The target is a DUF3892 domain-containing protein from Thermaceae: MFGFFSKRDEHVQSEGDRAFLVRVRTTKSGEVVQLRLTKGGEISSSEEGGYYVRKAIVAPKSLDRAVLEIWFDRGYKPKRKEVEGGELVPIREWE

The starting binder is an antibody Fv, with a heavy-chain and a light-chain variable domain: VH: EVQLVQSGAEVKKPGSSVKVSCKASGYTFSDSIISWVRQAPGQGLEWMGEIILYVDAAYYAQKFQGRVTITADESTSTAYMELSSLRSEDTAVYYCARVDEKGGWVLAYWGQGTLVTVSS VL: NFMLTQPHSVSESPGKTVTISCTRSSGDISGSFVQWYQQRPGSAPTTVIYRADERASGVPDRFSGSIDSSSNSASLTISGLKTEDEADYYCQSLDYNLNENVFGGGTKLTVL

Co-folded model of the target and the binder:
């Protein structure tokens, strides 16, 4: 049986088969917040056949604000990622 | 139904303090953000600060830092804004508003306003 | 940090269309959601538009919001003007560099 290899996303790390981890750095203070995004919880189906999440963030130490948006294809592969008030932290920079 | 009911009008002397209350109903108070906005007569809206109840912290506009204190009492679902060292230019209607995070931080529901008059 | 600039006043006849502009002085207008509030004389503000183009509950569909990146502005458009639309209108955005809410100066709409 031949397997298929999926390209790893720069910012969105799989946590098992039900969730993703992302980290956001806020603009004002640079505080990093880790988010756990669950399939069927935070992440909902889109009218166009993929998935979508919008997460409002209040950083617990600085009280900085950000809004994360991620659009996924039908296989939960991230297609587009946007942050207001911050930026996504590449996984290679975690730790 | 979300409602925010504020305390009544006040007349204050310069140099004193005022504390305005904002009683919330129709939603889970502890999961919310309450902003305070004022409006001087004939003027525009001016944001003063807010309390983020689910992290139990207040954040203030730089202009008001040191004069404004925003607090809440979860047992009564009531937010408070206290402004100290009052001056005549602090004469305004003071509003509380509930922030909707999913609405992009919009001030979705407003109290009726509290007129604070500062006169000598 | 930035300012939001609105015209001081606009006027138009019943049944016509008016557009109120909200121009951001620095940084992209699309960098933060734009909200619109209506305030009738003697009353508290109420939400009309949130997230740039979404109508609040109970707001007629003759109210619409839009963004124009080329002019770095947001607009509130009111079609089929009614006398009840006479009010002050404010735009607002969060300044993520200051973590502060910024209001426009307000626009008085007169319906003649």
């Amino acid at each position: 049986m031949f397997g298929f290899f999926s390209k790893r996303d720069e910012h969105v790390q799989s946590e098992g088969d039900r969730a993703f981890l992302v980290r956001v750095r806020t603009t004002k203070s640079g505080e990093v917040v880790q988010l756990r995004l669950t399939k069927g919880g935070e992440i909902s189906s889109s009218e166009e056949g993929g998935y979508y999440v919008r997460k409002a963030i209040v950083a617990p130490k600085s009280l900085d604000r950000a809004v994360l948006e991620i659009w996924f294809d039908r296989g939960y592969k991230p297609k587009r990622k946007e942050v207001e008030g911050g930026e996504l932290v590449p996984i290679r920079e975690w730790e | 139904e979300v409602q925010l009911v504020q305390s009544g009008a006040e007349v204050k002397k310069p140099g004193s303090s005022v504390k305005v209350s904002c009683k919330a109903s129709g939603y889970t108070f502890s999961d919310s953000i309450i902003s305070w906005v004022r409006q001087a007569p004939g003027q525009g809206l001016e944001w003063m600060g807010e309390i983020i109840l689910y992290v139990d912290a207040a954040y203030y506009a730089q202009k008001f830092q040191g004069r404004v204190t925003i607090t809440a009492d979860e047992s009564t679902s009531t937010a408070y804004m206290e402004l100290s060292s009052l001056r005549s230019e602090d004469t305004a209607v003071y509003y509380c508003a509930r922030v909707d995070e999913k609405g992009g931080w919009v001030l979705a529901y407003w109290g009726q306003g509290t007129l604070v008059t500062v006169s000598s | 940090n930035f300012m939001l600039t609105q015209p001081h006043s606009v006027s138009e006849s019943p049944g016509k269309t008016v557009t109120i502009s909200c121009t951001r002085s620095s940084g992209d207008i699309s960098g933060s959601f734009v909200q619109w509030y209506q305030q009738r004389p003697g009353s508290a503000p109420t939400t009309v538009i949130y997230r740039a183009d979404e109508r609040a509950s109970g707001v007629p569909d003759r109210f619409s919001g839009s963004i124009d990146s080329s002019s770095n502005s947001a607009s509130l458009t009111i079609s089929g003007l009614k006398t009840e639309d006479e009010a002050d209108y404010y735009c607002q955005s969060l300044d993520y560099n200051l973590n502060e809410n910024v209001f426009g100066g307000g626009t008085k709409l007169t319906v003649l």

The site consists mainly of strands, taking in target R54, A56 to A59, L63 to V67 and E84, with loops contributing T27, K28, P60 and G85. In the starting design, target R65 forms a salt bridge with heavy-chain E50 and lies against heavy-chain W105 and light-chain L94 and Y96. Target V58, L63 and V67 offer nonpolar surface nearby.

Residues are numbered sequentially along each chain, not by an antibody convention. All structures here are modeled, so every effect on binding should be read as a prediction rather than a measurement.

## Heavy-chain W105→F

Heavy-chain W105, in CDR-H3, rests against target A56, I57, V58, R65 and V67. Taken alone, the W105→F variant is predicted to bind less tightly than the starting design, which stays in place.

Phenylalanine keeps the contacts with target V58, R65 and V67 but leaves A56 and I57. In this setting, the smaller ring probably covers too little of the strand surface.

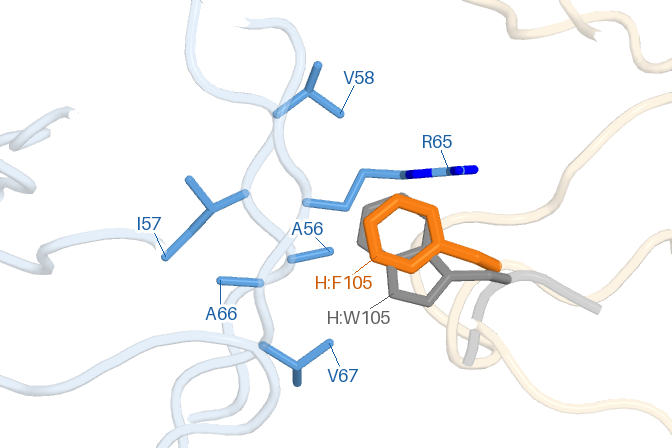
Heavy-chain W105→F, with the old side chain in gray, the new one in orange, and target A56 to V58 and R65 to V67 in blue. Only one of the repeated predictions is pictured each time, with dashes for its possible hydrogen bonds; the text counts only contacts that most of the models share.

## Heavy-chain K102→D

Heavy-chain K102, also in CDR-H3, only grazes target R54. Under K102→D, predicted affinity for the target goes up, and the replacement is carried forward.

Aspartate makes equally little contact, so direct interactions do not explain the gain. Longer-range electrostatics may: target R54 already has the positive light-chain R51 close by, and exchanging another positive charge for a negative one could ease the repulsion.

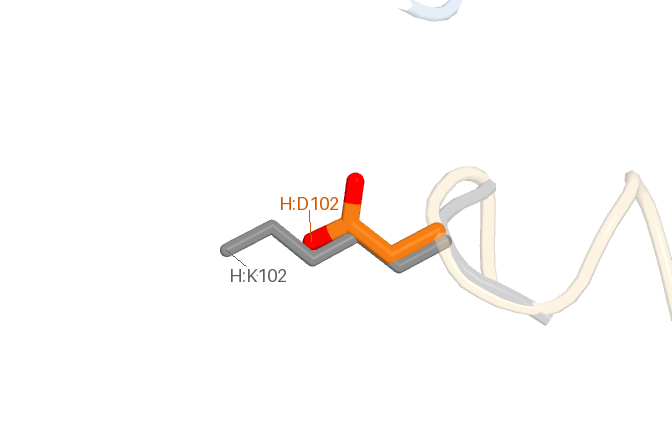
Heavy-chain K102→D, with no target residue near enough to be drawn.

## Heavy-chain I33→T

Heavy-chain I33, in CDR-H1, makes marginal contact with target V58. According to the prediction, the I33→T variant binds far worse than the best design so far, and isoleucine is retained.

Threonine has no consistent contact with the target, and the surrounding interface shifts. Heavy-chain I52 and V55 settle against target V58, with V55 also meeting target L63. Meanwhile heavy-chain W105 leaves target I57, and light-chain L98 loses its backbone hydrogen bond to target K28. These scattered changes suggest that the isoleucine supports neighboring loops in a way the smaller, more polar threonine cannot.

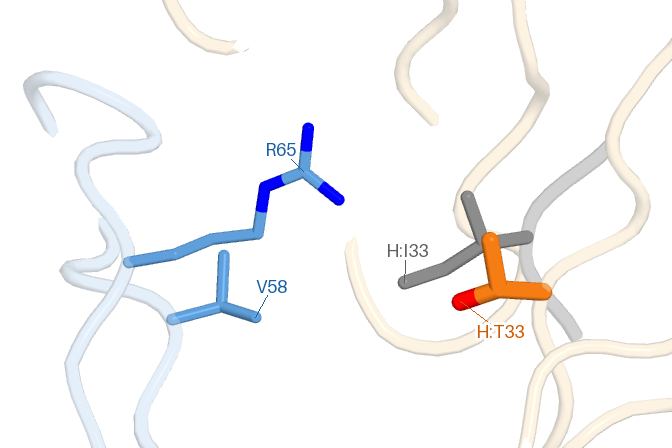
Heavy-chain I33→T beside target V58 and R65.

## Heavy-chain W105→F with D102 present

In the design carrying heavy-chain D102, heavy-chain W105 still covers target A56, I57, V58, R65 and V67. On this background, the W105→F variant is expected to bind more tightly than the best design so far, and F105 is carried forward with D102.

This time phenylalanine holds target A56 as well as V58, R65 and V67. Heavy-chain I52 also closes onto target V58 and L63, and light-chain N99 onto target D64. The smaller ring may let the surfaces fit more closely here. Only heavy-chain position 102 distinguishes the two phenylalanine variants, so the effect appears to depend on context, although the contacts do not show how the positions are coupled.

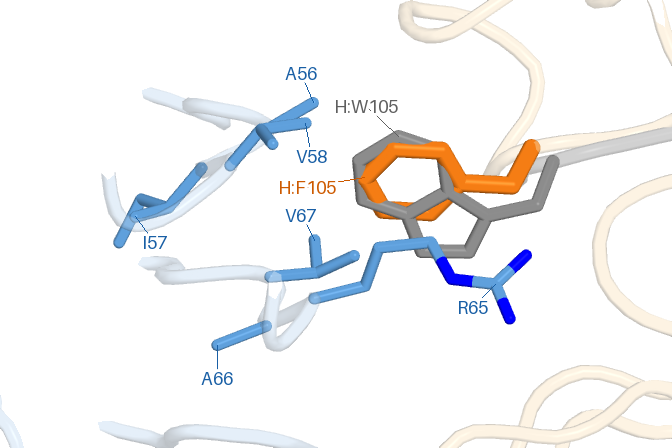
Heavy-chain W105→F among target A56, I57, V58, R65, A66 and V67.

## Light-chain N99→R

Light-chain N99, in CDR-L3, hydrogen-bonds to the backbone of target L63 and R65, lies against D64, and bonds further with R65, partly through its own backbone. Under N99→R, computed affinity falls sharply, and the replacement is dropped.

The variant cannot be placed reliably on the target, so its contacts are unknown. A short amide suits close pairing with a backbone. Arginine is probably too long for that role, and it brings positive charge toward target R65 and K28.

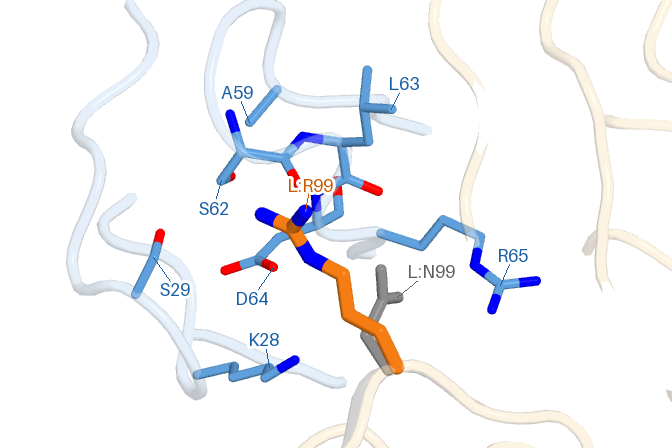
Light-chain N99→R laid onto the earlier design's pose, near target K28, L63, D64 and R65.

## Light-chain Y96→L

Light-chain Y96, in CDR-L3, lies across target R65, E84 and G85 and hydrogen-bonds to E84. The prediction has the Y96→L variant binding much worse than the best design so far, so tyrosine stays.

No dependable bound arrangement emerges for this variant either. Leucine has neither a flat ring to lay against the target nor a hydroxyl for hydrogen bonding, and either loss could contribute.

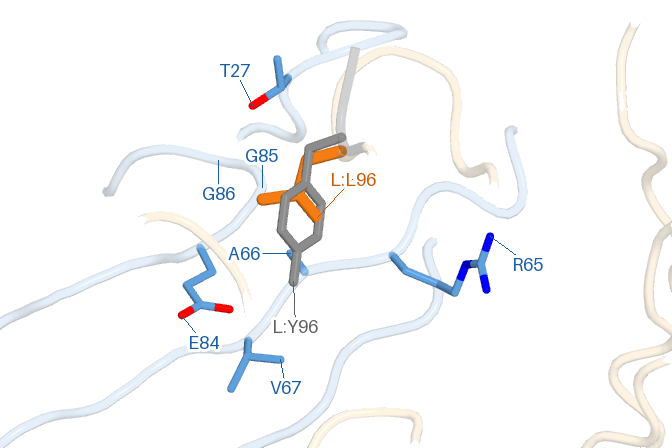
Light-chain Y96→L superimposed on the earlier design's pose, with target residues including R65, E84 and G85.

## Light-chain N101→S

Light-chain N101, further along CDR-L3, just brushes target R65. Taken alone, the N101→S variant is predicted to bind about as tightly as the best design so far, and it is not adopted.

Serine has the same faint contact. At this stage the position seems to contribute little, and either small polar residue serves.

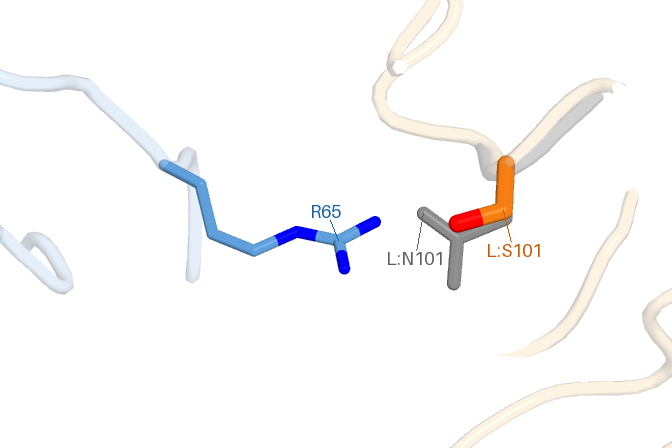
Light-chain N101→S next to target R65.

## Heavy-chain A57→L

Heavy-chain A57, in CDR-H2, sits against target L63. Under A57→L, modeled affinity holds roughly steady, and alanine remains.

Leucine meets target L63 too, but finds no further partner. There appears to be room for a larger nonpolar group, although a methyl group already supplies the useful contact.

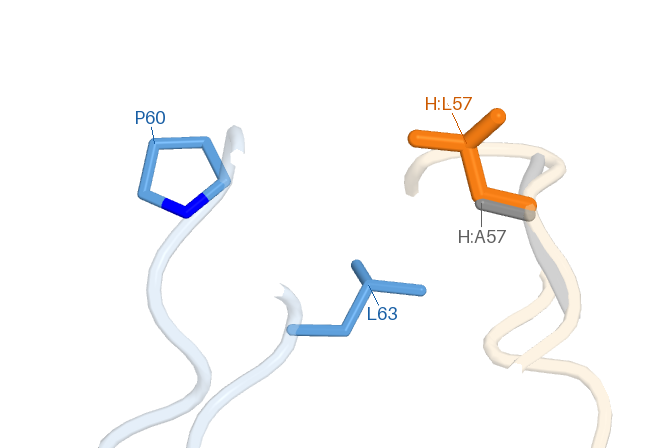
Heavy-chain A57→L with target P60 and L63.

## Heavy-chain V55→Y

Heavy-chain V55, in CDR-H2, scarcely reaches target L63. According to the prediction, the V55→Y variant binds better than the best design so far, and Y55 joins heavy-chain D102 and F105.

Tyrosine lies against target V58 and P60 and hydrogen-bonds to the backbone of V58. Elsewhere, light-chain N101 gains a hydrogen bond to target R65. The likely advantage is reach: the ring covers nonpolar surface that valine misses, while its hydroxyl can pair with exposed backbone.

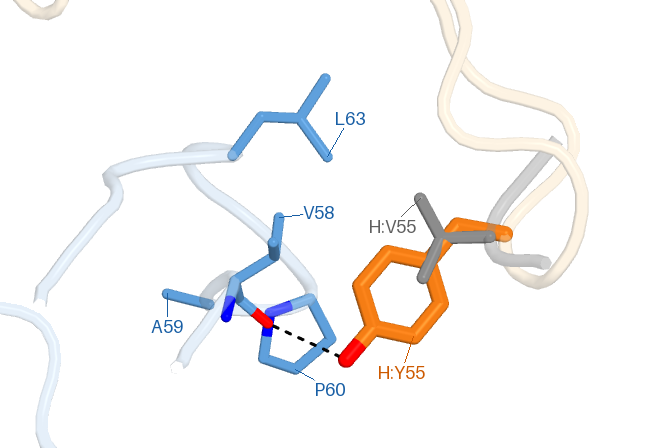
Heavy-chain V55→Y alongside target V58, A59, P60 and L63.

## Light-chain L94→D

Light-chain L94, in CDR-L3, presses against target R65. The L94→D variant is expected to bind far less tightly than the best design so far, and leucine is kept.

Aspartate does form a salt bridge with target R65. However, light-chain F33 and Y96 lose their hydrogen bonds to target E84, and light-chain N99 loses its backbone hydrogen bond to target R65. That arginine already pairs with heavy-chain E50, so another carboxylate probably repays too little of the cost of shedding water and giving up nonpolar packing.

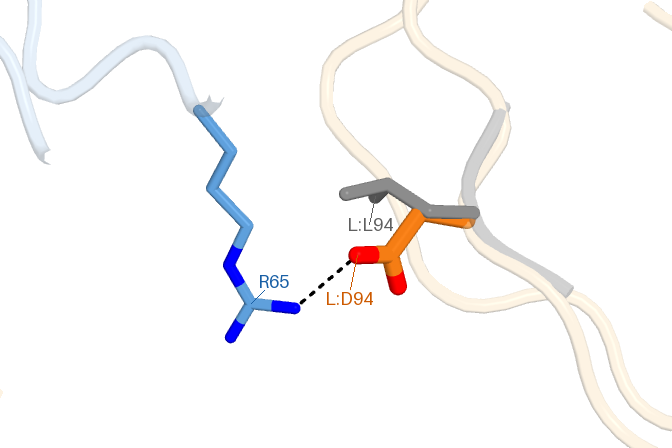
Light-chain L94→D beside target R65.

## Heavy-chain F105→Y

Heavy-chain F105 contacts target A56, V58, R65 and V67. Under F105→Y, predicted affinity drops steeply, and phenylalanine stays.

Tyrosine adds hydrogen bonds to the backbone of target I57 and A66 but no longer rests on V58. Light-chain N99 also loses its contact with target D64 and some of its hydrogen bonding to R65. Accommodating the hydroxyl probably displaces the ring and loosens the surrounding fit, at a cost the new bonds do not recover.

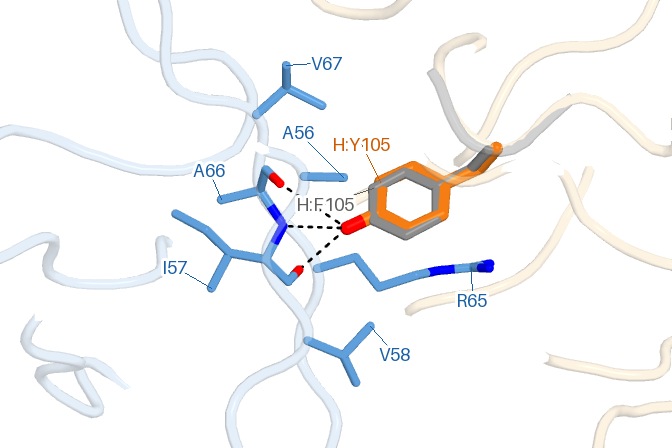
Heavy-chain F105→Y with target A56 to V58 and R65 to V67.

## Light-chain L94→F

Light-chain L94 provides a nonpolar surface for target R65. According to the prediction, the L94→F variant binds much like the best design so far, and it is not carried forward.

Phenylalanine preserves the packing on target R65, although light-chain N99 gives up some hydrogen bonding to that residue and heavy-chain D102 loses a backbone hydrogen bond to target R54. Set beside the aspartate variant, this suggests that nonpolar character matters more here than exact shape.

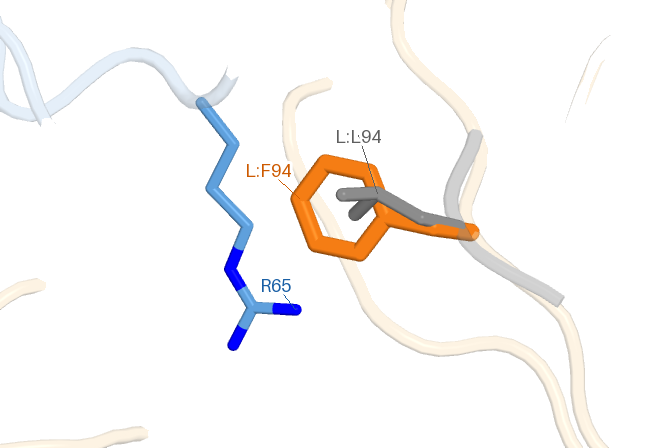
Light-chain L94→F beside target R65.

## Heavy-chain Y55→A

Heavy-chain Y55 covers target V58 and P60 and bonds to the V58 backbone. Taken alone, the Y55→A variant is predicted to bind much less tightly than the best design so far, so tyrosine is retained.

Alanine makes only glancing contact with target L63, and the hydrogen bond from light-chain N101 to target R65 disappears. Like valine, alanine seems too short for this patch. Neither comparison separates the value of the ring from that of the hydroxyl.

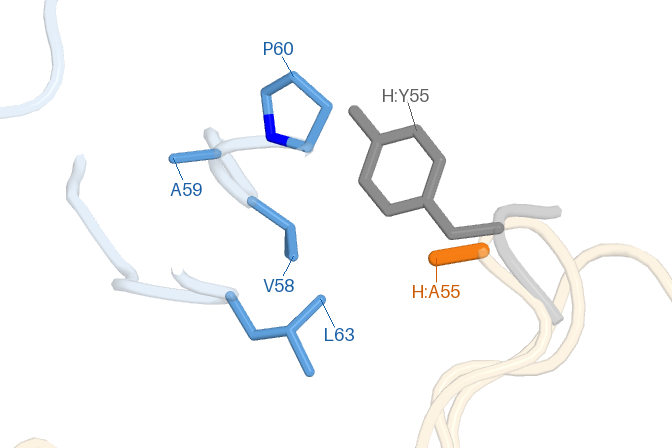
Heavy-chain Y55→A alongside target V58, A59, P60 and L63.

## Light-chain L98→F

Light-chain L98, in CDR-L3, now only skims target K28. Under L98→F, computed affinity is essentially unchanged, and leucine remains.

Phenylalanine engages the lysine no more closely. The side chain probably lies at the rim of the interface, where extra bulk finds little to cover.

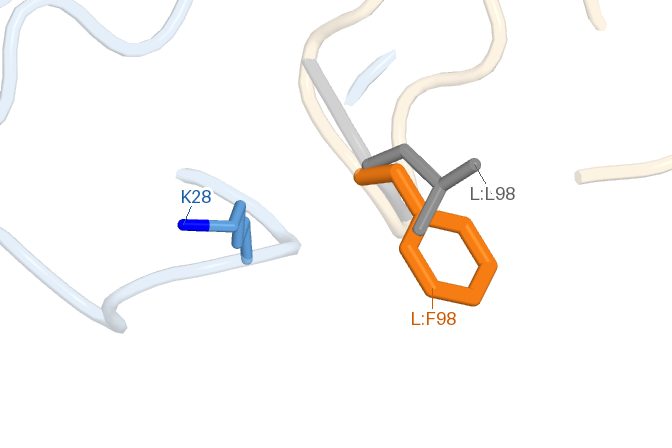
Light-chain L98→F near target K28.

## Light-chain N97→S

Light-chain N97, in CDR-L3, lightly touches target T27 and K28. The prediction puts the N97→S variant about level with the best design so far, and asparagine stays.

Serine keeps the same slight contacts, while light-chain F33 gains packing against target R54 without evident benefit. The amide at this position appears dispensable.

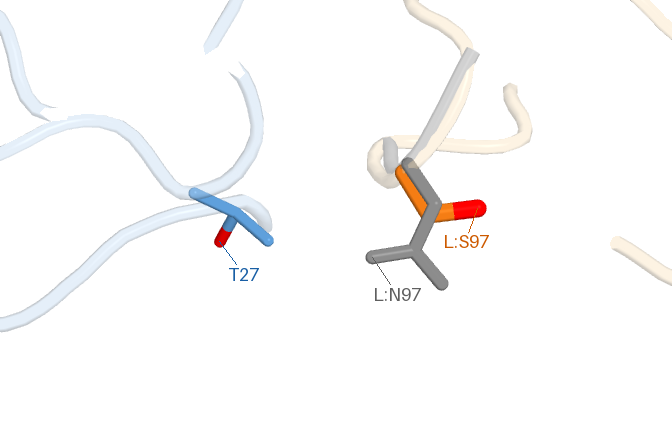
Light-chain N97→S near target T27.

## The resulting design

The best design overall has this sequence: VH: EVQLVQSGAEVKKPGSSVKVSCKASGYTFSDSIISWVRQAPGQGLEWMGEIILYYDAAYYAQKFQGRVTITADESTSTAYMELSSLRSEDTAVYYCARVDEDGGFVLAYWGQGTLVTVSS VL: NFMLTQPHSVSESPGKTVTISCTRSSGDISGSFVQWYQQRPGSAPTTVIYRADERASGVPDRFSGSIDSSSNSASLTISGLKTEDEADYYCQSLDYNLNENVFGGGTKLTVL

It carries heavy-chain V55→Y, K102→D and W105→F, with the light chain unchanged, and is predicted to bind far better than the starting design. Its interface is modeled with confidence.

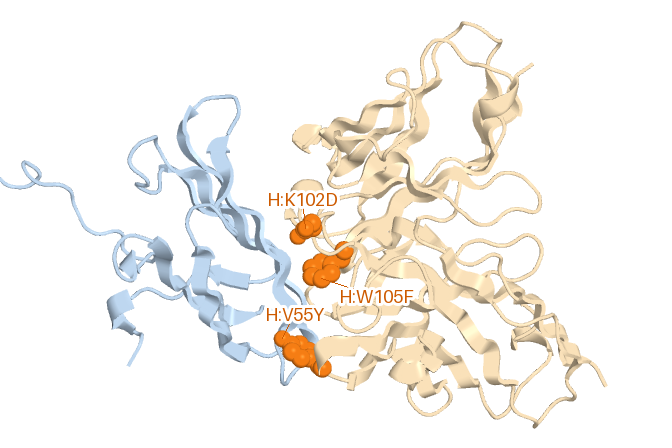
The whole final complex, with the target in pale blue, the binder in pale orange, and the side chains that differ from the start as orange spheres.

## What the target asks of a binder

The predictions favor a binder that surrounds target R65 with complementary groups: a carboxylate at heavy-chain E50, a nonpolar leucine or phenylalanine at light-chain position 94, and a short amide at light-chain N99 to pair with the adjoining backbone. Tyrosine at light-chain position 96 extends this contact to target E84 and G85.

Around target V58, they favor aromatic rings. Heavy-chain position 55 does best with a tyrosine that reaches target P60 and the V58 backbone. Heavy-chain position 102, near target R54, does better with aspartate than lysine, and with that aspartate present, heavy-chain position 105 prefers phenylalanine. Heavy-chain I33 is worth keeping despite its slight direct contact, whereas heavy-chain position 57 and light-chain positions 97, 98 and 101 tolerate the replacements tried.

The predictions disfavor a short side chain at heavy-chain position 55, threonine at 33 and tyrosine at 105, along with aspartate at light-chain position 94, leucine at 96 and arginine at 99. On this surface, they favor preserving close packing over adding a salt bridge or hydrogen bond that disturbs it.